# Variants of a minibinder against brain fatty acid-binding protein

The target is brain fatty acid-binding protein from Autobranchia.

Target sequence: MSLVGKWEFVSADNLDQYMESTGVPEALREVARNSKPSMDIVQSGDSWSIKTTVGETVKDTTFKIGEEFESKSLTGQNLKCIVTMEGDKMTEVQTAGDVKVVITREVAGNELVSKMAFGSVVAVVKFAKA

Starting binder sequence: SDEPEVHGMLEMLKKEMQQQLRKLIRENPGPSERVRRRIREMRRILRIFDEEDRNYPREWDRVLRRANQ

The two are predicted to dock like this:
């Protein structure tokens, strides 16, 4: 099953510990724990678009496989991002100086499984095909 | 590359709360005490989002030290 399509939030595991390890304060972790994001993933050749929705807020992230792009963290830090595909598994590496976050996205059964890793701390967020 | 301000989940949550706050104020001229409490709480959380932005060098140093242990 392809990553392409619309995905609705199912669950998050270890998200609070992940956010704490990356420095997110308690009040913001509570907001995040109660969020239920959805995604709309589109592909055209090596160009991808991931539209994430929370409530009425939509953010569209576009990129090309293998081509570095920049983003900003909540704290205003510039992140260098690169996304690769290995078969049907998407890997996004975000770096800022010596700090590295790895995000993987792949389909397992009928779910999109997103894993976010910072050091040895891994959060798992699952989505169902809408 | 796309916009230099491409954002993670926390930035989306901040924007969503800002939108919810604006809507709450617009829809409640002369607000009740319950609505006023909600507005104050949302403003408090938004200040924490803003403080996180300003605390970048110190928080990132702390994160790096934890990652290296």
């Amino acid at each position: 099953m392809s990553l392409v399509g619309k995905w609705e939030f199912v669950s998050a595991d270890n998200l609070d510990q992940y956010m704490e390890s990356t420095g997110v304060p308690e009040a913001l972790r509570e907001v995040a724990r109660n969020s239920k994001p959805s995604m709309d993933i589109v592909q055209s050749g090596d160009s991808w678009s991931i539209k994430t929705t929370v409530g009425e807020t939509v953010k569209d992230t576009t990129f090309k496989i293998g081509e570095e792009f920049e983003s900003k963290s909540l704290t205003g830090q510039n992140l260098k991002c690169i996304v690769t595909m290995e078969g049907d598994k998407m890997t996004e590496v975000q770096t800022a100086g010596d700090v590295k976050v790895v995000i993987t996205r792949e389909v397992a059964g009928n779910e999109l499984v997103s894993k976010m890793a910072f050091g040895s701390v891994v959060a798992v967020v699952k989505f169902a095909k809408a | 590359s796309d916009e230099p301000e491409v954002h993670g989940m926390l930035e989306m949550l901040k924007k969503e709360m800002q939108q919810q706050l604006r809507k709450l104020i617009r829809e409640n001229p002369g607000p009740s005490e319950r609505v006023r409490r909600r507005i104050r709480e949302m403003r408090r959380i938004l200040r924490i989002f803003d403080e996180e932005d300003r605390n970048y060098p110190r928080e990132w140093d702390r994160v790096l030290r934890r990652a290296n242990q």

All structures and binding effects described here are computed predictions, not measurements.

## 1. M12→L

With M12→L, in the binder's first helix, predicted binding is about the same. Methionine lies against target strand residues T52, T53, V54, T57, V58 and K59, and leucine reaches all of them except T53. A somewhat shorter hydrophobic side chain apparently covers this surface well enough. The starting design remains the parent sequence, which is replaced only when a mutant improves on it.

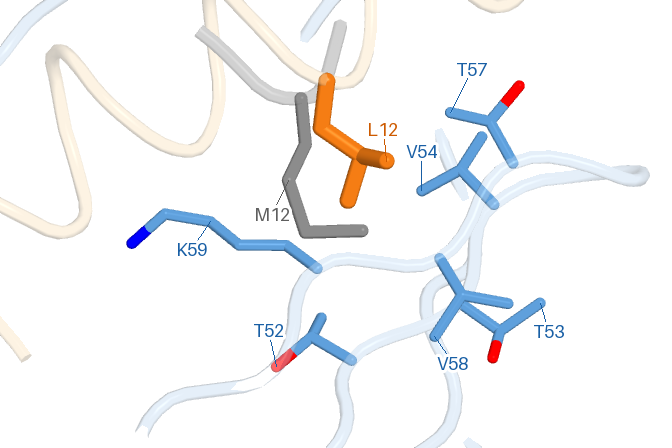
M12→L beside target T52, T53, V54, T57, V58 and K59, with the old side chain gray, the new one orange and target residues blue. The close-ups each come from a single predicted structure, whose polar contacts are dashed; the text goes by what most predictions agree on, which may be fewer bonds.

## 2. F49→R

The second-helix edit F49→R makes predicted binding much weaker. Phenylalanine rests against target L28, whereas the mutant cannot be placed reliably on the target at all. A likely reason is that charged arginine is a poor partner for leucine, although its contacts are unknown.

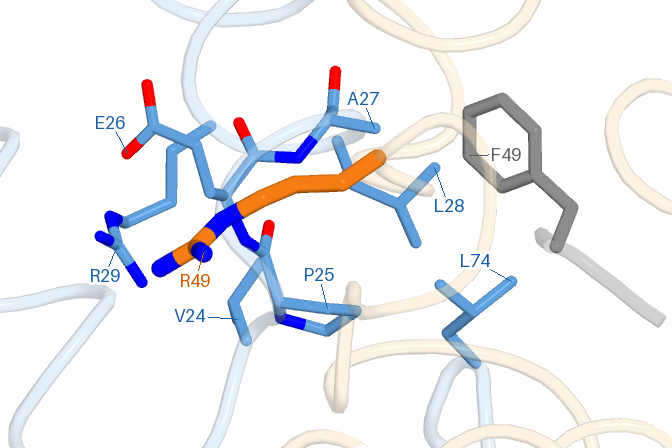
F49→R laid onto the parent's pose, near target V24, P25, L28 and L74.

## 3. L10→Y and W60→F

A mutant combining L10→Y and W60→F is predicted to bind far worse. In the parent sequence, L10 on the first helix touches target V24 and L74, while W60 on the second meets target Q77. The mutant has no dependable pose. Tyrosine may be too bulky or polar for the leucine's site, but this pair alone cannot tell us which edit is responsible.

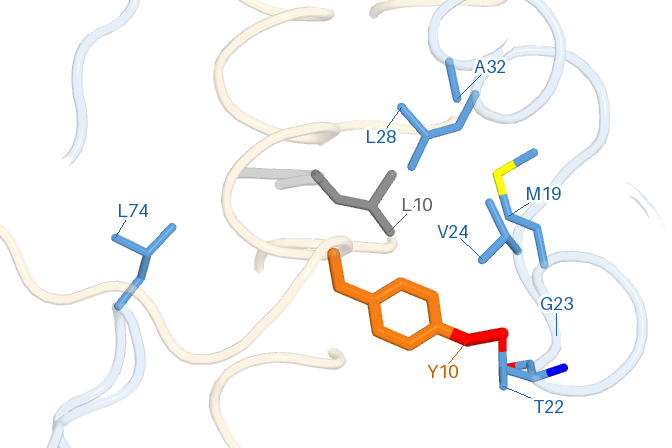
L10→Y among target residues including M19, V24, L28 and L74.

## 4. F49→Y

The modelled interface deteriorates with F49→Y, though less than with arginine. Tyrosine keeps the ring that meets target L28 and adds only a hydroxyl, yet the binder's placement again becomes uncertain. Together, the two substitutions suggest that this position prefers a wholly nonpolar side chain, and F49 stays.

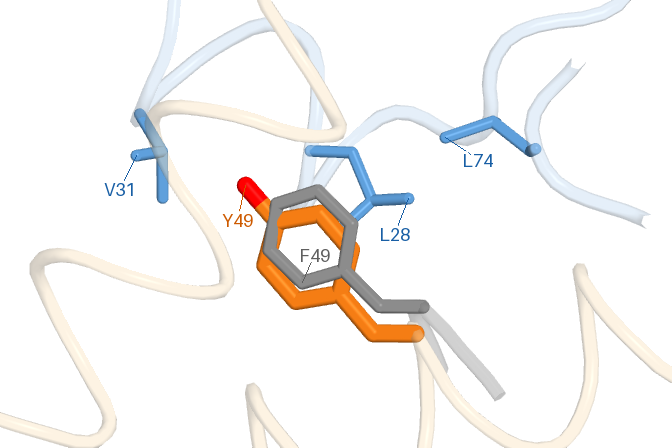
F49→Y with target L28, V31 and L74.

## 5. E3→N

Predicted binding is much stronger after E3→N, in the binder's N-terminal loop. Glutamate has no steady contact, but asparagine hydrogen-bonds to target Y18 and sits against target T22 and F118. A short, neutral amide can both donate and accept hydrogen bonds, and is probably easier to bury beside aromatic rings than a carboxylate.

The pose also shifts. Binder E5 gains a hydrogen bond to target Y18 and a contact with V101, and binder E11 reaches target S73. Meanwhile, binder L10 and Y56 lose target L74 and T75, respectively. This mutant becomes the parent sequence.

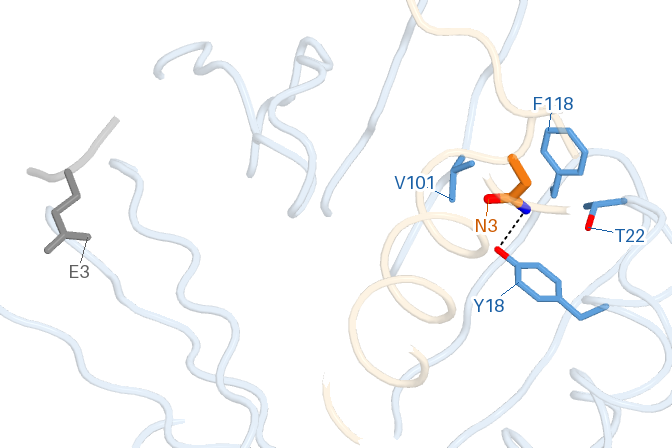
E3→N near target Y18, T22, V101 and F118, with the old binder laid onto the new pose.

## 6. V6→L and V63→Y

Together, V6→L and V63→Y make the modelled interface deteriorate sharply. In the first helix, V6 touches target Y18, and leucine extends to M19 and T22 as well. In the second, V63 only grazes target A96 and G97, and tyrosine likewise grazes D98 and V99.

Elsewhere, binder E5 loses its hydrogen bond to target Y18, and binder E11 loses its hold on target S73 and the L74 backbone. The added bulk may disturb neighbouring interactions, but neither edit can be singled out.

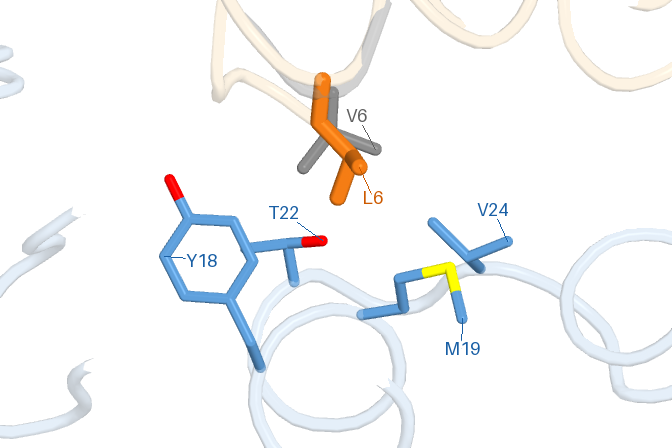
V6→L with target Y18, M19, T22 and V24.

## 7. P4→L

With P4→L, at the start of the first helix, the binder is predicted to bind much worse. Proline nestles against target L79, V99 and V101, of which leucine keeps only L79. Binder D2 picks up target Y18 and V101, but binder N3 and E5 both lose their hydrogen bonds to Y18, and N3 leaves target F118. Proline's compact, rigid ring plausibly fits the hydrophobic patch while also positioning its neighbours.

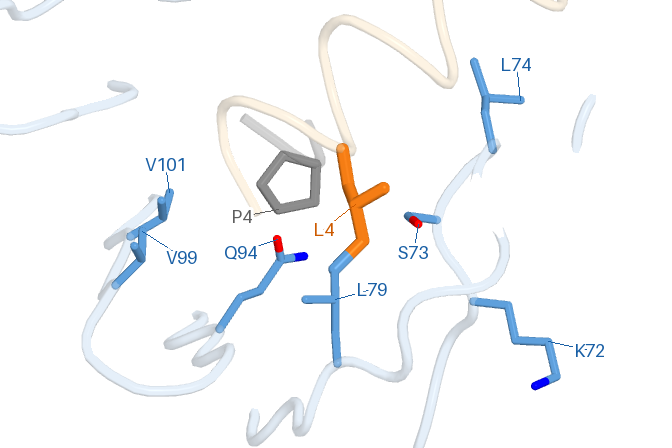
P4→L near target residues including L79, Q94, V99 and V101.

## 8. E5→Y and Q19→R

The modelled interface improves with the first-helix pair E5→Y and Q19→R. Tyrosine gives up glutamate's hydrogen bond to target Y18 and its contact with V101, keeps target I103 and M116, and hydrogen-bonds through its backbone to target Q94. Arginine trades glutamine's hydrogen bond to target T57 for packing and a salt bridge with target E56. Binder M12 also gains target L74.

An aromatic ring beside hydrophobic residues and a positive charge beside an acid both make chemical sense, though their contributions cannot be separated. Both edits enter the parent sequence.

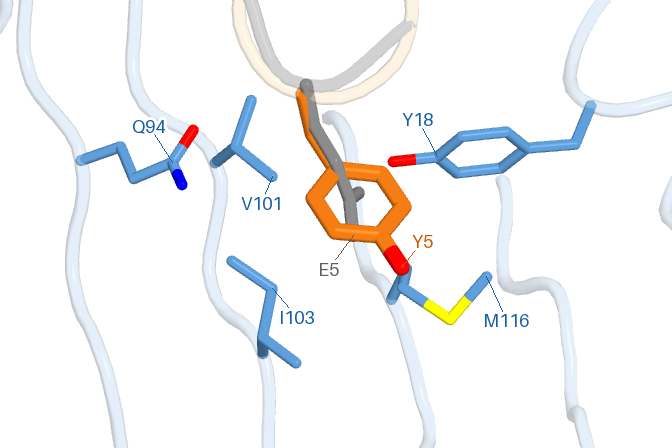
E5→Y with target Y18, Q94, V101, I103 and M116.

## 9. E52→M

E52→M, in the second helix, leaves predicted binding far weaker. Glutamate lies against target P25 and L28, while methionine meets target V24, P25 and T75 in a shifted pose. Binder M9 and I45 gain contacts, but binder N3 loses target T22 and F118, and binder P4 loses target V101. The new hydrophobic packing seems to come at the expense of the N-terminal fit.

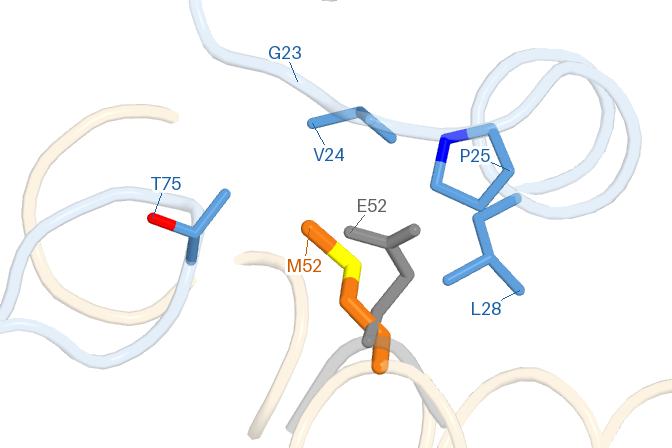
E52→M beside target G23, V24, P25, L28 and T75.

## 10. N3→F

The N3→F mutant is predicted to bind much worse. Asparagine hydrogen-bonds to target Y18 and contacts T22 and F118, whereas phenylalanine merely brushes T22. The pose shifts, separating binder S1 from target T22 and binder P4 from target L79. Gains elsewhere, including a salt bridge from binder E11 to target K59, do not compensate. Since glutamate also fares poorly here, the site appears to favor a small, neutral, polar residue.

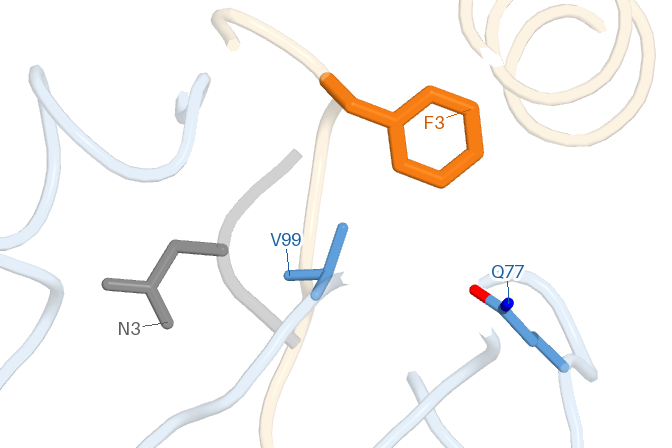
N3→F with target Q77 and V99, the old binder laid onto the new pose.

## 11. E52→H

Predicted binding is essentially unchanged by E52→H. Histidine keeps glutamate's contacts with target P25 and L28 and adds V24. Binder L10 gains target M19, while binder S1 lets go of target T22 and binder E11 loses a hydrogen bond to target S73. Unlike methionine, both glutamate and histidine are polar and stay on target L28, which may explain the tolerance. The parent sequence retains E52.

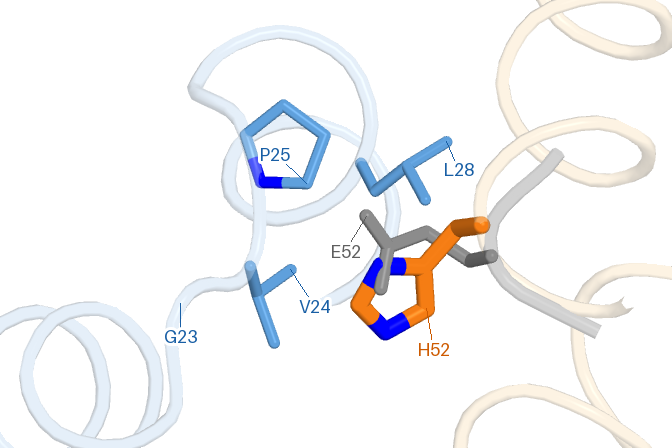
E52→H beside target G23, V24, P25 and L28.

## 12. W60→F

The modelled interface holds about level with W60→F alone. Tryptophan touches target A96 and V99, and phenylalanine makes no lasting contact. Binder S1 gains a backbone hydrogen bond with target T22 and binder D2 reaches target V99, while binder M12 loses target L74.

W60 is kept, but its contacts look dispensable. That points toward L10→Y as the problem in mutant 3, although the parent sequence there is different.

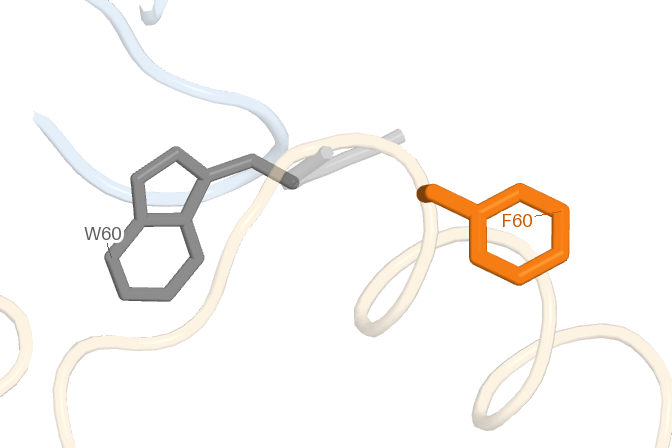
W60→F with the old binder laid onto the new pose and no target residue near enough to draw.

## 13. P4→D and L10→F

Combining P4→D with L10→F gives much weaker predicted binding. Aspartate only skims target Q94 and V101, in place of proline's packing against L79, V99 and V101. Phenylalanine keeps leucine's contacts with target V24 and L28 and adds A32. As the pose shifts, binder S1 loses target T22 and binder N3 loses its hydrogen bond to target Y18. Losing proline is a plausible cause, given mutant 7, but the larger residue at position 10 may also contribute.

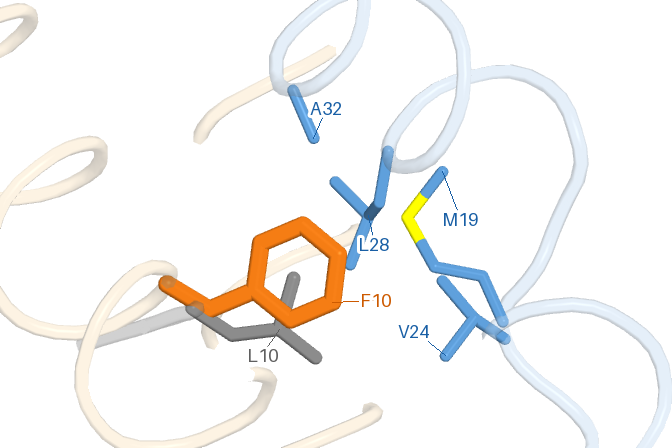
L10→F with target M19, V24, L28 and A32.

## 14. S1→I

At the binder's N-terminus, S1→I causes the modelled interface to deteriorate greatly. Isoleucine still touches target T22 but lacks serine's hydroxyl, and the hydrogen bond disappears. Binder E11 also loses hydrogen bonds to target S73 and T75, and binder M12 loses target L74. A small polar residue may suit this tip, but the contacts do not explain the size of the drop: mutant 11 loses the same serine bond at no apparent cost.

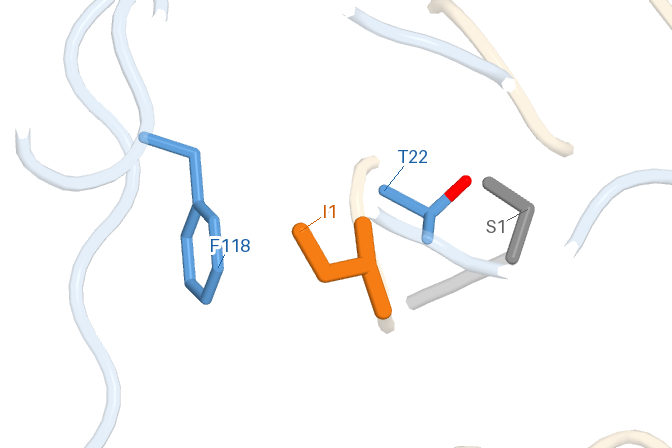
S1→I near target T22 and F118, with the old binder laid onto the new pose.

## 15. F49→Y and Y56→R

The second-helix pair F49→Y and Y56→R is predicted to bind far worse. F49 touches target L28 and V31, while tyrosine keeps only L28, and position 56 moves from target Q77 to T75. The pose shifts, and binder S1 and E11 lose hydrogen bonds to target T22 and S73, respectively. The result agrees with mutant 4, though the arginine's share is unknown.

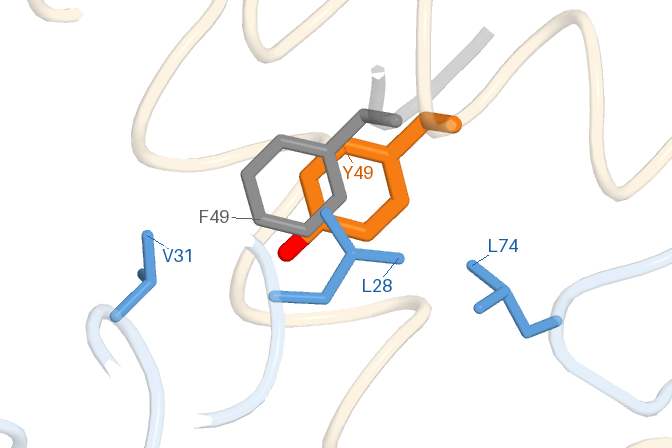
F49→Y beside target L28, V31 and L74.

## 16. R19→P

Predicted binding becomes much weaker with R19→P. Arginine's packing and salt bridge with target E56 vanish, proline finds no steady partner, and the binder adopts a different pose. Proline lacks a backbone NH, so it probably disrupts the first helix here. At position 4, where the helix begins, that hydrogen bond donor is not needed.

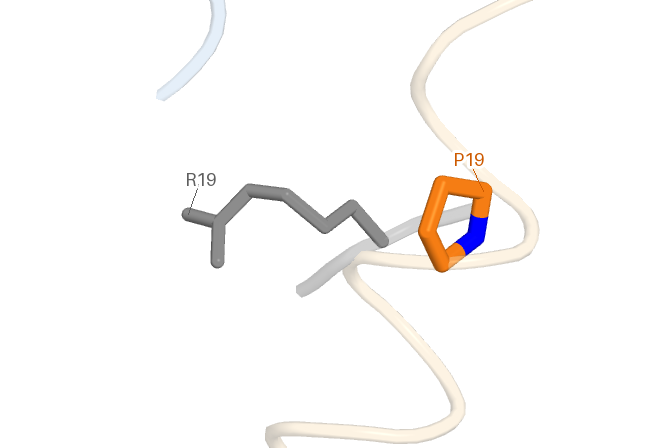
R19→P with the old binder laid onto the new pose and no target residue within drawing range.

## 17. P57→A

The modelled interface improves with P57→A, in the second helix. Both residues only graze target Q77, so direct contact does not explain the gain. Alanine may allow a more regular helix and thereby adjust the fit elsewhere. Binder D2, Y5 and D53 gain packing with target F118, Q94 and T75, respectively. Binder E11 loses its hydrogen bonds to target S73 and T75, and binder M12 loses target L74, suggesting that these are not essential. The edit is kept.

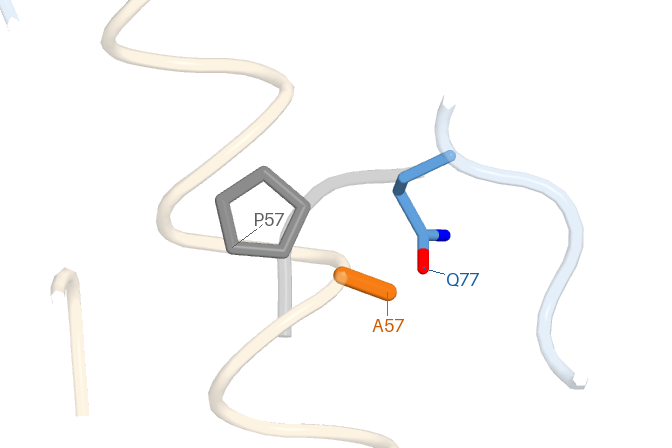
P57→A with target Q77.

## What this target wants from a binder

The best design carries E3→N, E5→Y, Q19→R and P57→A, and is predicted to bind far better than the start, with a confidently modelled interface.

Final sequence: SDNPYVHGMLEMLKKEMQRQLRKLIRENPGPSERVRRRIREMRRILRIFDEEDRNYAREWDRVLRRANQ

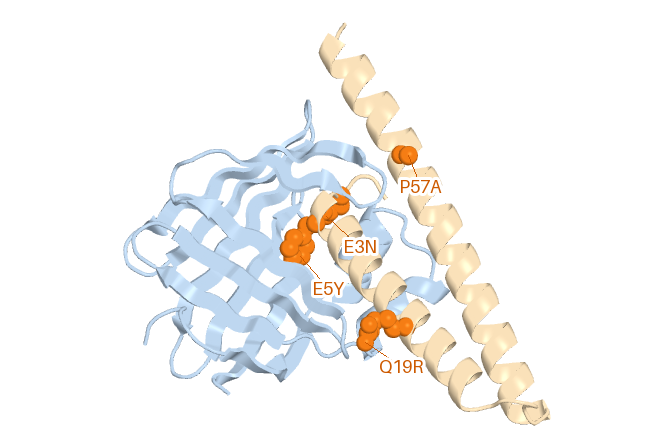
The whole final complex, with the target pale blue, the binder pale orange and side chains that differ from the start as orange spheres.

The predictions favor a closely fitted binder N-terminus: serine at position 1 by target T22, a small neutral amide at 3 for target Y18 and F118, and proline at 4 against target L79, V99 and V101. Tyrosine at 5, on target I103 and M116, and arginine at 19, opposite target E56, are favored as a pair.

Along the first helix, methionine or leucine at 12 covers the target strands from T52 to K59. Binder L10, L13 and M17 offer hydrophobic surface to target V24, L28, V31 and A32, and binder E16 hydrogen-bonds to target E56 and T57, though none of these four is tested alone. On the second helix, the predictions favor phenylalanine at 49 against target L28, glutamate or histidine at 52, and alanine over proline at 57. Position 60 accepts tryptophan or phenylalanine.

They disfavor polar groups at 49, large hydrophobic residues at 1 and 3, methionine at 52, replacing P4, and proline within a helix. Extra local contacts offer no predicted benefit in the mutants where binder N3 and P4 lose their fit.